# Substitutions in a minibinder against elongation factor Ts

The target was bacterial elongation factor Ts, the nucleotide exchange factor for elongation factor Tu. The site comprised helical surfaces together with neighboring strands and loops, and it mixed hydrophobic and charged side chains.

Target sequence: MSISVDDIKKLREETGAGIADCREALEEAKGDLEKAKQVLKKKGLDKAGSKSDREVRAGIVDVYSHGGRVGVMVELLCETDFVARTDDFKNLAHELSLQIASMRPDSVSDLLEQEYVRDPSLKIDDLIKAAVLKLGENIQVGRFERIELGK

Starting binder: DDDDDDDFDRFWRYFRFRRSGTKRERIEAVLRFIVQAAITFQKTMAQKVEKALAENGSISREEFQRIYDKQMLAFEILVYDMLQNLPAILAEQ

Backbone model:
């Protein structure tokens, strides 16, 4: 079965996925463009299923102190104050503070790749994605700081 | 629903025991959480020590202490956070 360059180009234009991913998806879908789109969506390789490009201009700063020995501030950003005020959003910010306090990430990118301390089968990035899906807005971790007494 | 293995829903289920159920059910959930945190601590300690032994043939006192301190602090943070929220968990809605 032959995959045409025109089909790859069309799939790329419609999904935003890389050329190699588009070719592989078309091969898996046996040249069916609509099936190839679903392949890319299931693998998370297209842009259409992501809200990550939306501007974030609301959020909260969560503050956590563990017995005066470890302090954390984390900035969690979203699109509107409405979402920022929800319990789900506030709970996510608190869980990120606990993660940072316990697992000492070096950066936001390190934090996102960490296993979630309460359930190591999940990454922190998975929690962010789950919140985006549930709350319907782009959500990003901004800055964070962690200070440990005497260290 | 209870046998659903959707990874994205697992995070939100964690918060459910803080919001509903009888006082007894909420206390039982807290106790289960603490036991699970202790089990996770033990399993994580074992996994990290086994990995170090497999990679290096041995583990130094300093590396073992570093692993232990991190896991104990993580355990302490989880349990302490639960205990700080205990009055709200036990309150009637």

The 93-residue binder met the site mainly through helices 1 and 3. Each trial altered the template, the leading binder at that point, and was compared with it. All structures and effects were obtained by computation, and none was measured experimentally.

## Trial 1

W12Y+E76N+L78E changed both contacting helices. W12 had rested against target D88, A131 and K134, E76 had paired with target H66 and R69, and L78 had touched target V117 and R118. Predicted affinity was essentially unchanged. Y12 hydrogen-bonded to target D88, N76 only grazed H66, and E78 stayed against R118. New polar bonding may have offset the lost contacts.

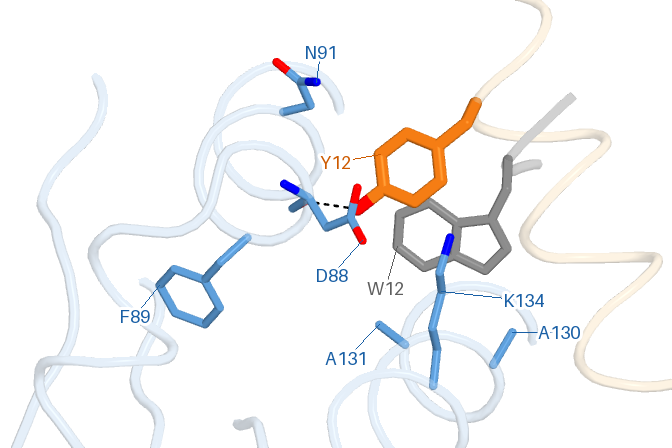
W12Y near target D88, N91, A131 and K134, with the old side chain gray, the new one orange and target residues blue. Dashes in these pictures mark polar contacts in a single prediction; some don't hold up in repeat predictions, and the text doesn't count them.

## Trial 2

D7W+F8M replaced helix 1 residues that had touched target L122 and A130, respectively. The pair was predicted to leave binding about as it was. W7 reached target A130 while M8 lost regular contact, suggesting that one aromatic ring stood in for another.

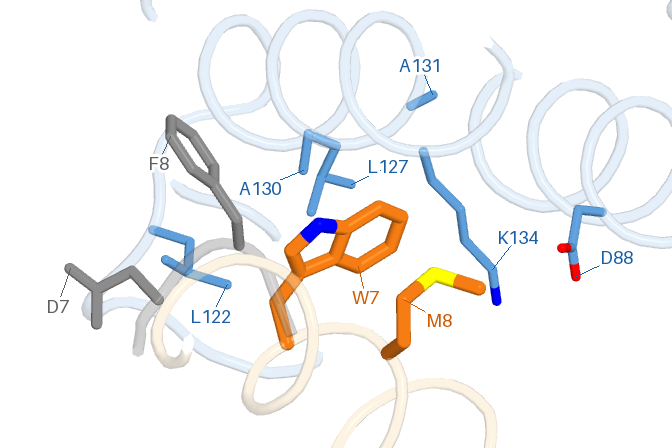
D7W+F8M near target L122, L127 and A130, with the old binder superimposed on the new pose.

## Trial 3

L73H+Y80F+D81K altered helix 3. L73 had skimmed the target around H66 and A101, Y80 had lain against H66, and D81 had hydrogen-bonded to H94 and formed a salt bridge with R118. The set was expected to hurt binding severely. No reliable binding arrangement emerged. K81 may have been repelled by target R118, or polar H73 poorly accommodated, but the effects were not separated.

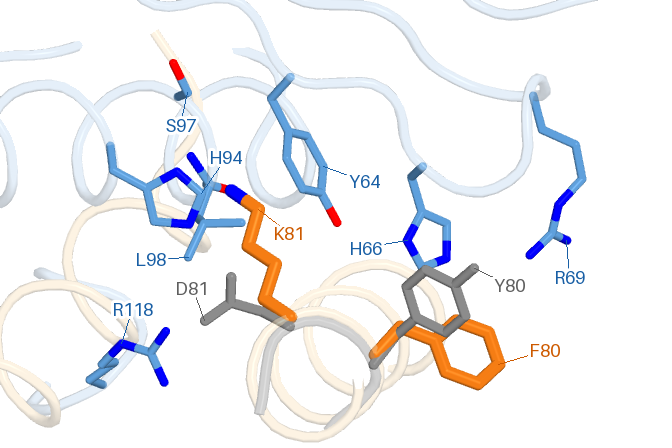
Y80F+D81K near target H66, H94, L98 and R118, with the variant superimposed on the earlier design's pose.

## Trial 4

L73F replaced the helix 3 leucine that had only brushed target H66, V70, A101, R104 and R146. Predicted affinity increased greatly, and the variant became the template. F73 settled against target H66 and S102, and binder Y80 gained a hydrogen bond to the backbone of target G67, although D81 lost its salt bridge. The larger, flat ring probably filled space that leucine had left open.

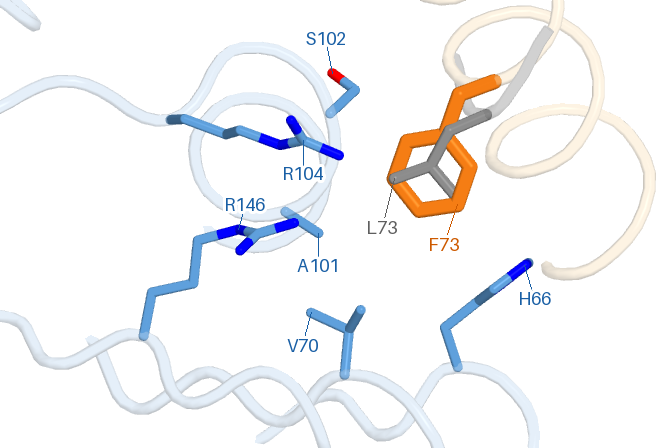
L73F among target H66, V70, A101 and S102.

## Trial 5

In R19H+A74L, the outgoing residues had made only marginal contacts: R19 in helix 1 with target D88, and A74 in helix 3 with target S102, M103 and V117. Binding was predicted to weaken sharply. The variant could not be placed on the target with confidence. Leucine may have been too bulky for the space around position 74, although it was not tested alone.

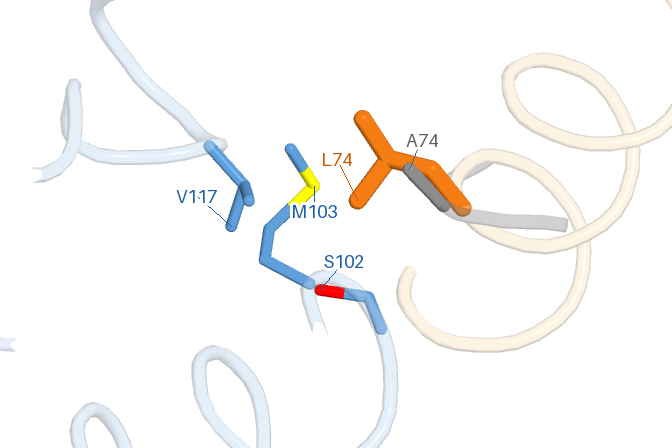
A74L beside target S102, M103 and V117.

## Trial 6

F8D+W12H+L78E replaced the hydrophobic residues facing target A130 (F8), D88, A131 and K134 (W12), and V117 and R118 (L78). Predicted affinity decreased. D8 formed a salt bridge with target K134 and H12 hydrogen-bonded to D88 and K134, while E78 retained little contact. These exposed polar bonds apparently did not repay the loss of hydrophobic burial.

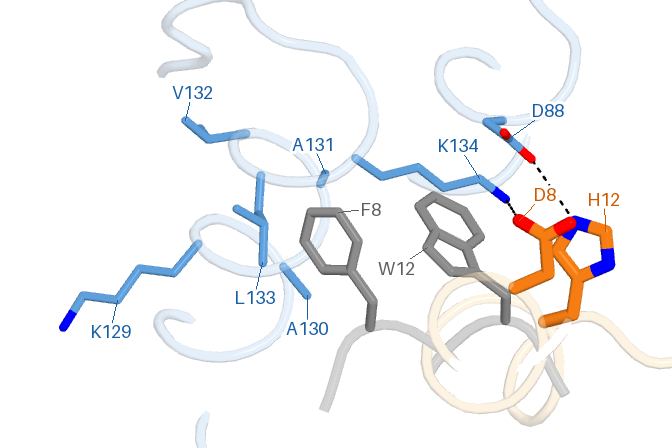
F8D+W12H near target D88, A130, A131 and K134.

## Trial 7

D7P+A37D changed residues in helices 1 and 2, neither of which consistently touched the target in this template. The pair was expected to help and was carried forward. P7 lay against target L122, and D37 formed a salt bridge with target R118, to which binder Y14 regained a hydrogen bond. Proline's nonpolar ring suits a leucine neighbor and aspartate complements arginine, so either substitution could have contributed.

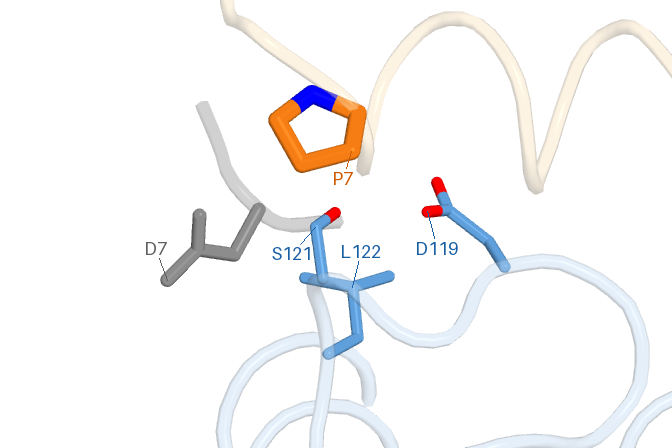
D7P beside target D119, S121 and L122, with the old binder superimposed on the new pose.

## Trial 8

K48Q removed a positive charge from helix 2, where K48 had lightly contacted target E115. No appreciable effect on binding was predicted. Q48 had no persistent partner, suggesting that this peripheral charge pair contributed little.

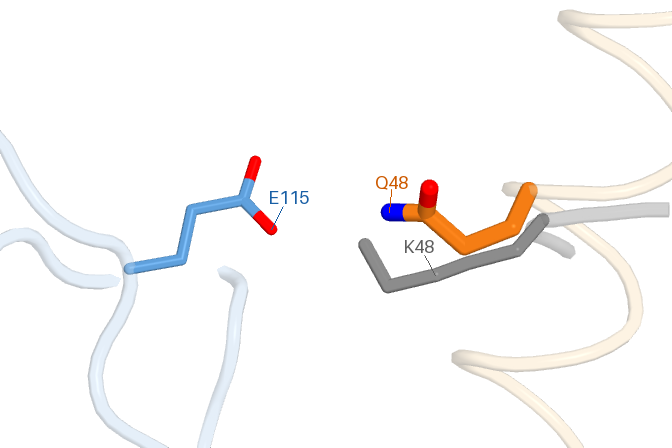
K48Q near target E115.

## Trial 9

F8I+I77V+P87A made three side chains smaller. F8 had touched target L122, D126, L127 and A130, and I77 had touched Y64, H66, L98, A101 and S102; binder P87 lay off the interface. The combination was predicted to strengthen binding and became the template. I8 kept target L122 and A130, and V77 kept Y64, H66 and L98, while A87 remained uninvolved. Binder W12, F73 and Y80 gained contacts with target A130, H66 and Y64, respectively. The helices may have seated more closely, but no single substitution could be credited.

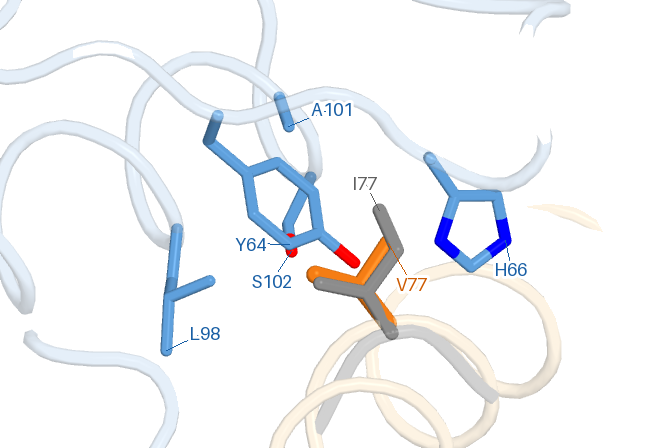
I77V among target Y64, H66, L98, A101 and S102.

## Trial 10

R19H+E76D+Y80T replaced R19, loosely adjacent to target D87 and D88; E76, hydrogen-bonded to H66; and Y80, lying along Y64, H66 and G67. Predicted affinity held steady. H19 touched target D87, D76 preserved the hydrogen bond, and T80 retained only H66. Tolerance of R19H here pointed to A74L as the likelier liability in trial 5, although the templates differed.

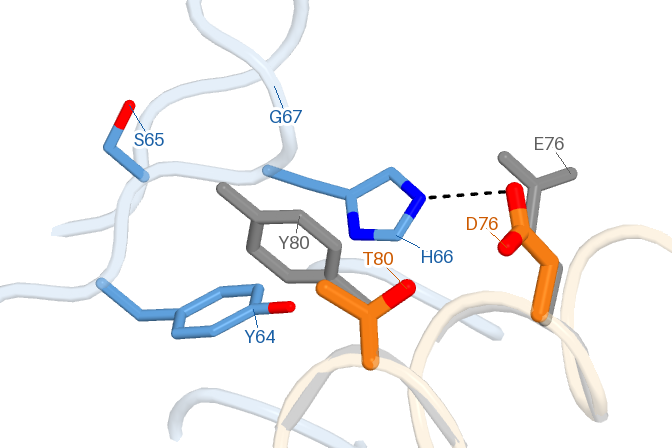
E76D+Y80T beside target Y64, S65, H66 and G67.

## Trial 11

F11H+L78K put polar groups where F11 had met target Y116 and L127 and where L78 had met L98, V117 and R118. A large decrease in affinity was predicted. H11 hydrogen-bonded to target Y116 but lost L127, and K78 bonded to the V117 backbone but lost L98. Reduced hydrophobic contact and a positive charge beside target R118 were both plausible causes.

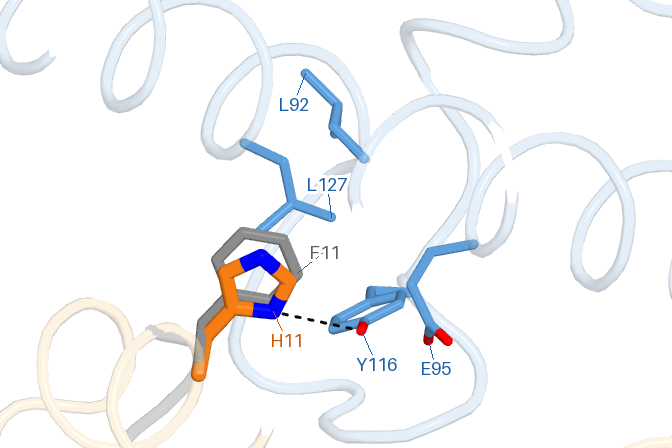
F11H near target L92, E95, Y116 and L127.

## Trial 12

F15L+D81V changed F15, which had rested on target N91 and E95, and D81, which had hydrogen-bonded to H94 and touched L98 while sitting near the similarly charged E95. The pair was expected neither to help nor to hurt. L15 kept its predecessor's partners and added target L92, while V81 met Y64 and L98. Added nonpolar contact and relief of repulsion may have balanced the lost bond to H94.

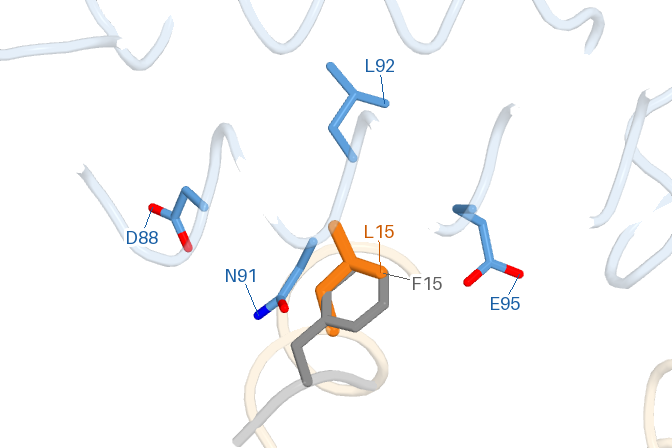
F15L beside target D88, N91, L92 and E95.

## Trial 13

F15W enlarged the helix 1 ring that lay against target N91 and E95. Predicted binding stayed at about the same level. W15 touched the same residues, so its extra area apparently found little more to cover. Salt bridges from binder R19 to target D87 and from binder D81 to target R118 appeared without evident benefit.

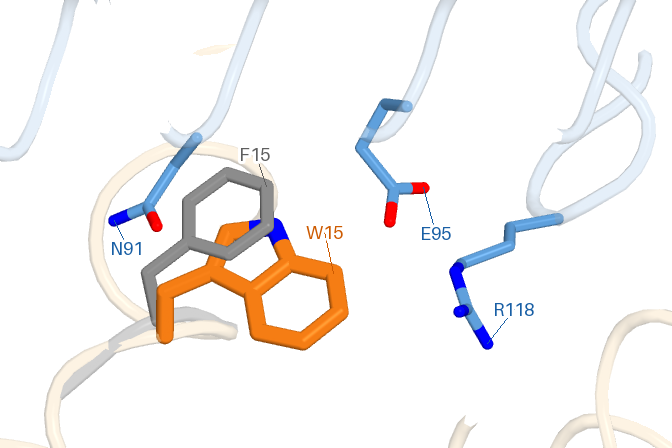
F15W near target N91, E95 and R118.

## Trial 14

F11I+Y14Q removed two rings from helix 1: F11 had contacted target Y116 and L127, and Y14 had leaned on and hydrogen-bonded to R118. Little change in affinity was predicted. I11 retained target Y116 and Q14 disengaged, while binder F33 came against R118, perhaps compensating. Because I11 also lost L127, that loss alone was unlikely to explain trial 11.

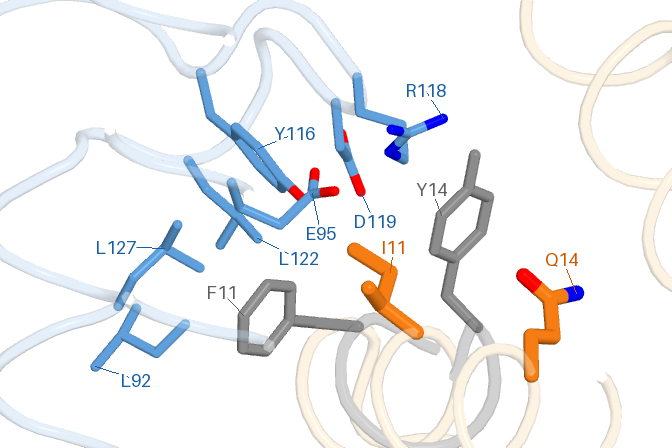
F11I+Y14Q near target Y116, R118 and L127.

## Trial 15

I8M+E76M+V77A replaced I8, which had touched target L122 and A130; E76, which had hydrogen-bonded to H66; and V77, which had nestled against Y64, H66 and L98. The set was predicted to weaken binding. M8 kept both partners and added target D126, but M76 and A77 made only glancing contacts, and binder Y80 lost H66. Since M8 and loss of the bond from position 76 had been tolerated in earlier combinations, an underfilled position 77 seemed the likeliest cause.

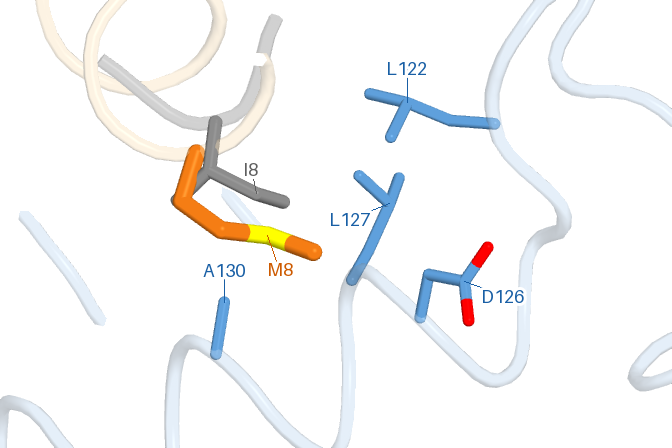
I8M beside target L122, D126, L127 and A130.

## Trial 16

K70Y+E76S+Y80D altered helix 3, where K70 had touched target M103, E76 had hydrogen-bonded to H66, and Y80 had covered Y64, H66 and G67. Predicted affinity was comparable to the template's. Y70 bonded to the backbone of target M103 and reached R104, S76 kept the bond to H66, and D80 bonded to Y64. These gains may have offset the reduced surface at positions 76 and 80.

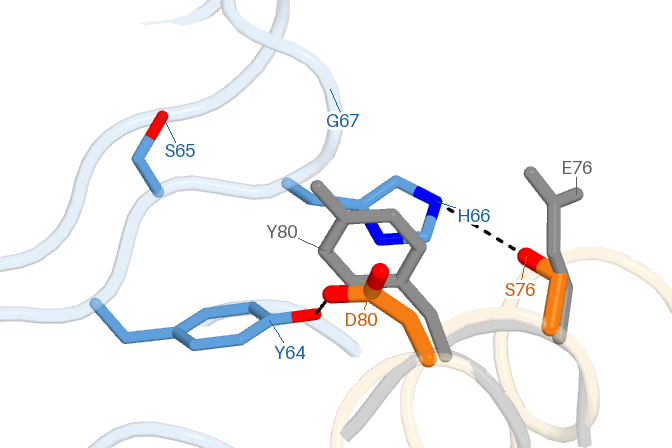
E76S+Y80D beside target Y64, S65, H66 and G67.

## Final design and target preferences

The best design came from trial 9 and carried D7P+F8I+A37D+L73F+I77V+P87A. Its interface was modelled with confidence, and its predicted affinity was far above that of the starting binder.

Final binder: DDDDDDPIDRFWRYFRFRRSGTKRERIEAVLRFIVQDAITFQKTMAQKVEKALAENGSISREEFQRIYDKQMFAFEVLVYDMLQNLAAILAEQ

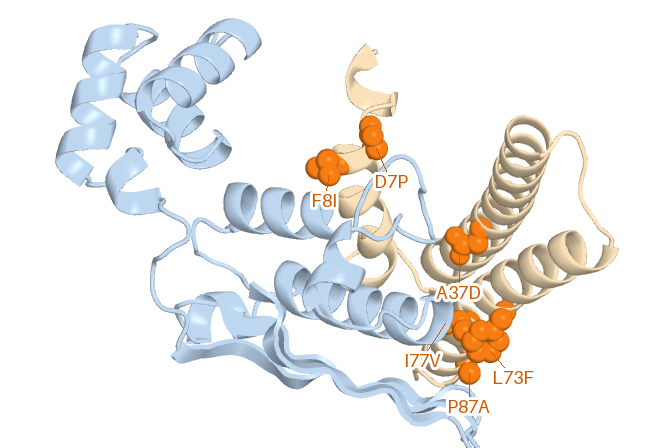
The final complex, with the target pale blue, the binder pale orange and side chains differing from the start shown as orange spheres.

The predictions favored well-fitted hydrophobic side chains on helices 1 and 3. The clearest preference, and the only gain isolated to one substitution, was phenylalanine at binder position 73, against target H66 and S102. Combined substitutions suggested valine at 77 against target Y64, H66 and L98, and leucine at 78 against L98, V117 and R118. On helix 1 they favored nonpolar residues at 7 and 8 near target L122 and A130, a hydrophobe at 11 against Y116, and a large aromatic at 12 near D88. Aspartate at 37 complemented target R118. Binder positions 14, 15, 48, 70, 76 and 80 accepted alternatives.

The predictions disfavored combinations that placed lysine at 78 or 81 near target R118, enlarged A74, cut position 77 down to alanine, or put histidine at 11, 12 or 73. New hydrogen bonds and salt bridges brought no predicted gain when they came at the cost of hydrophobic contact.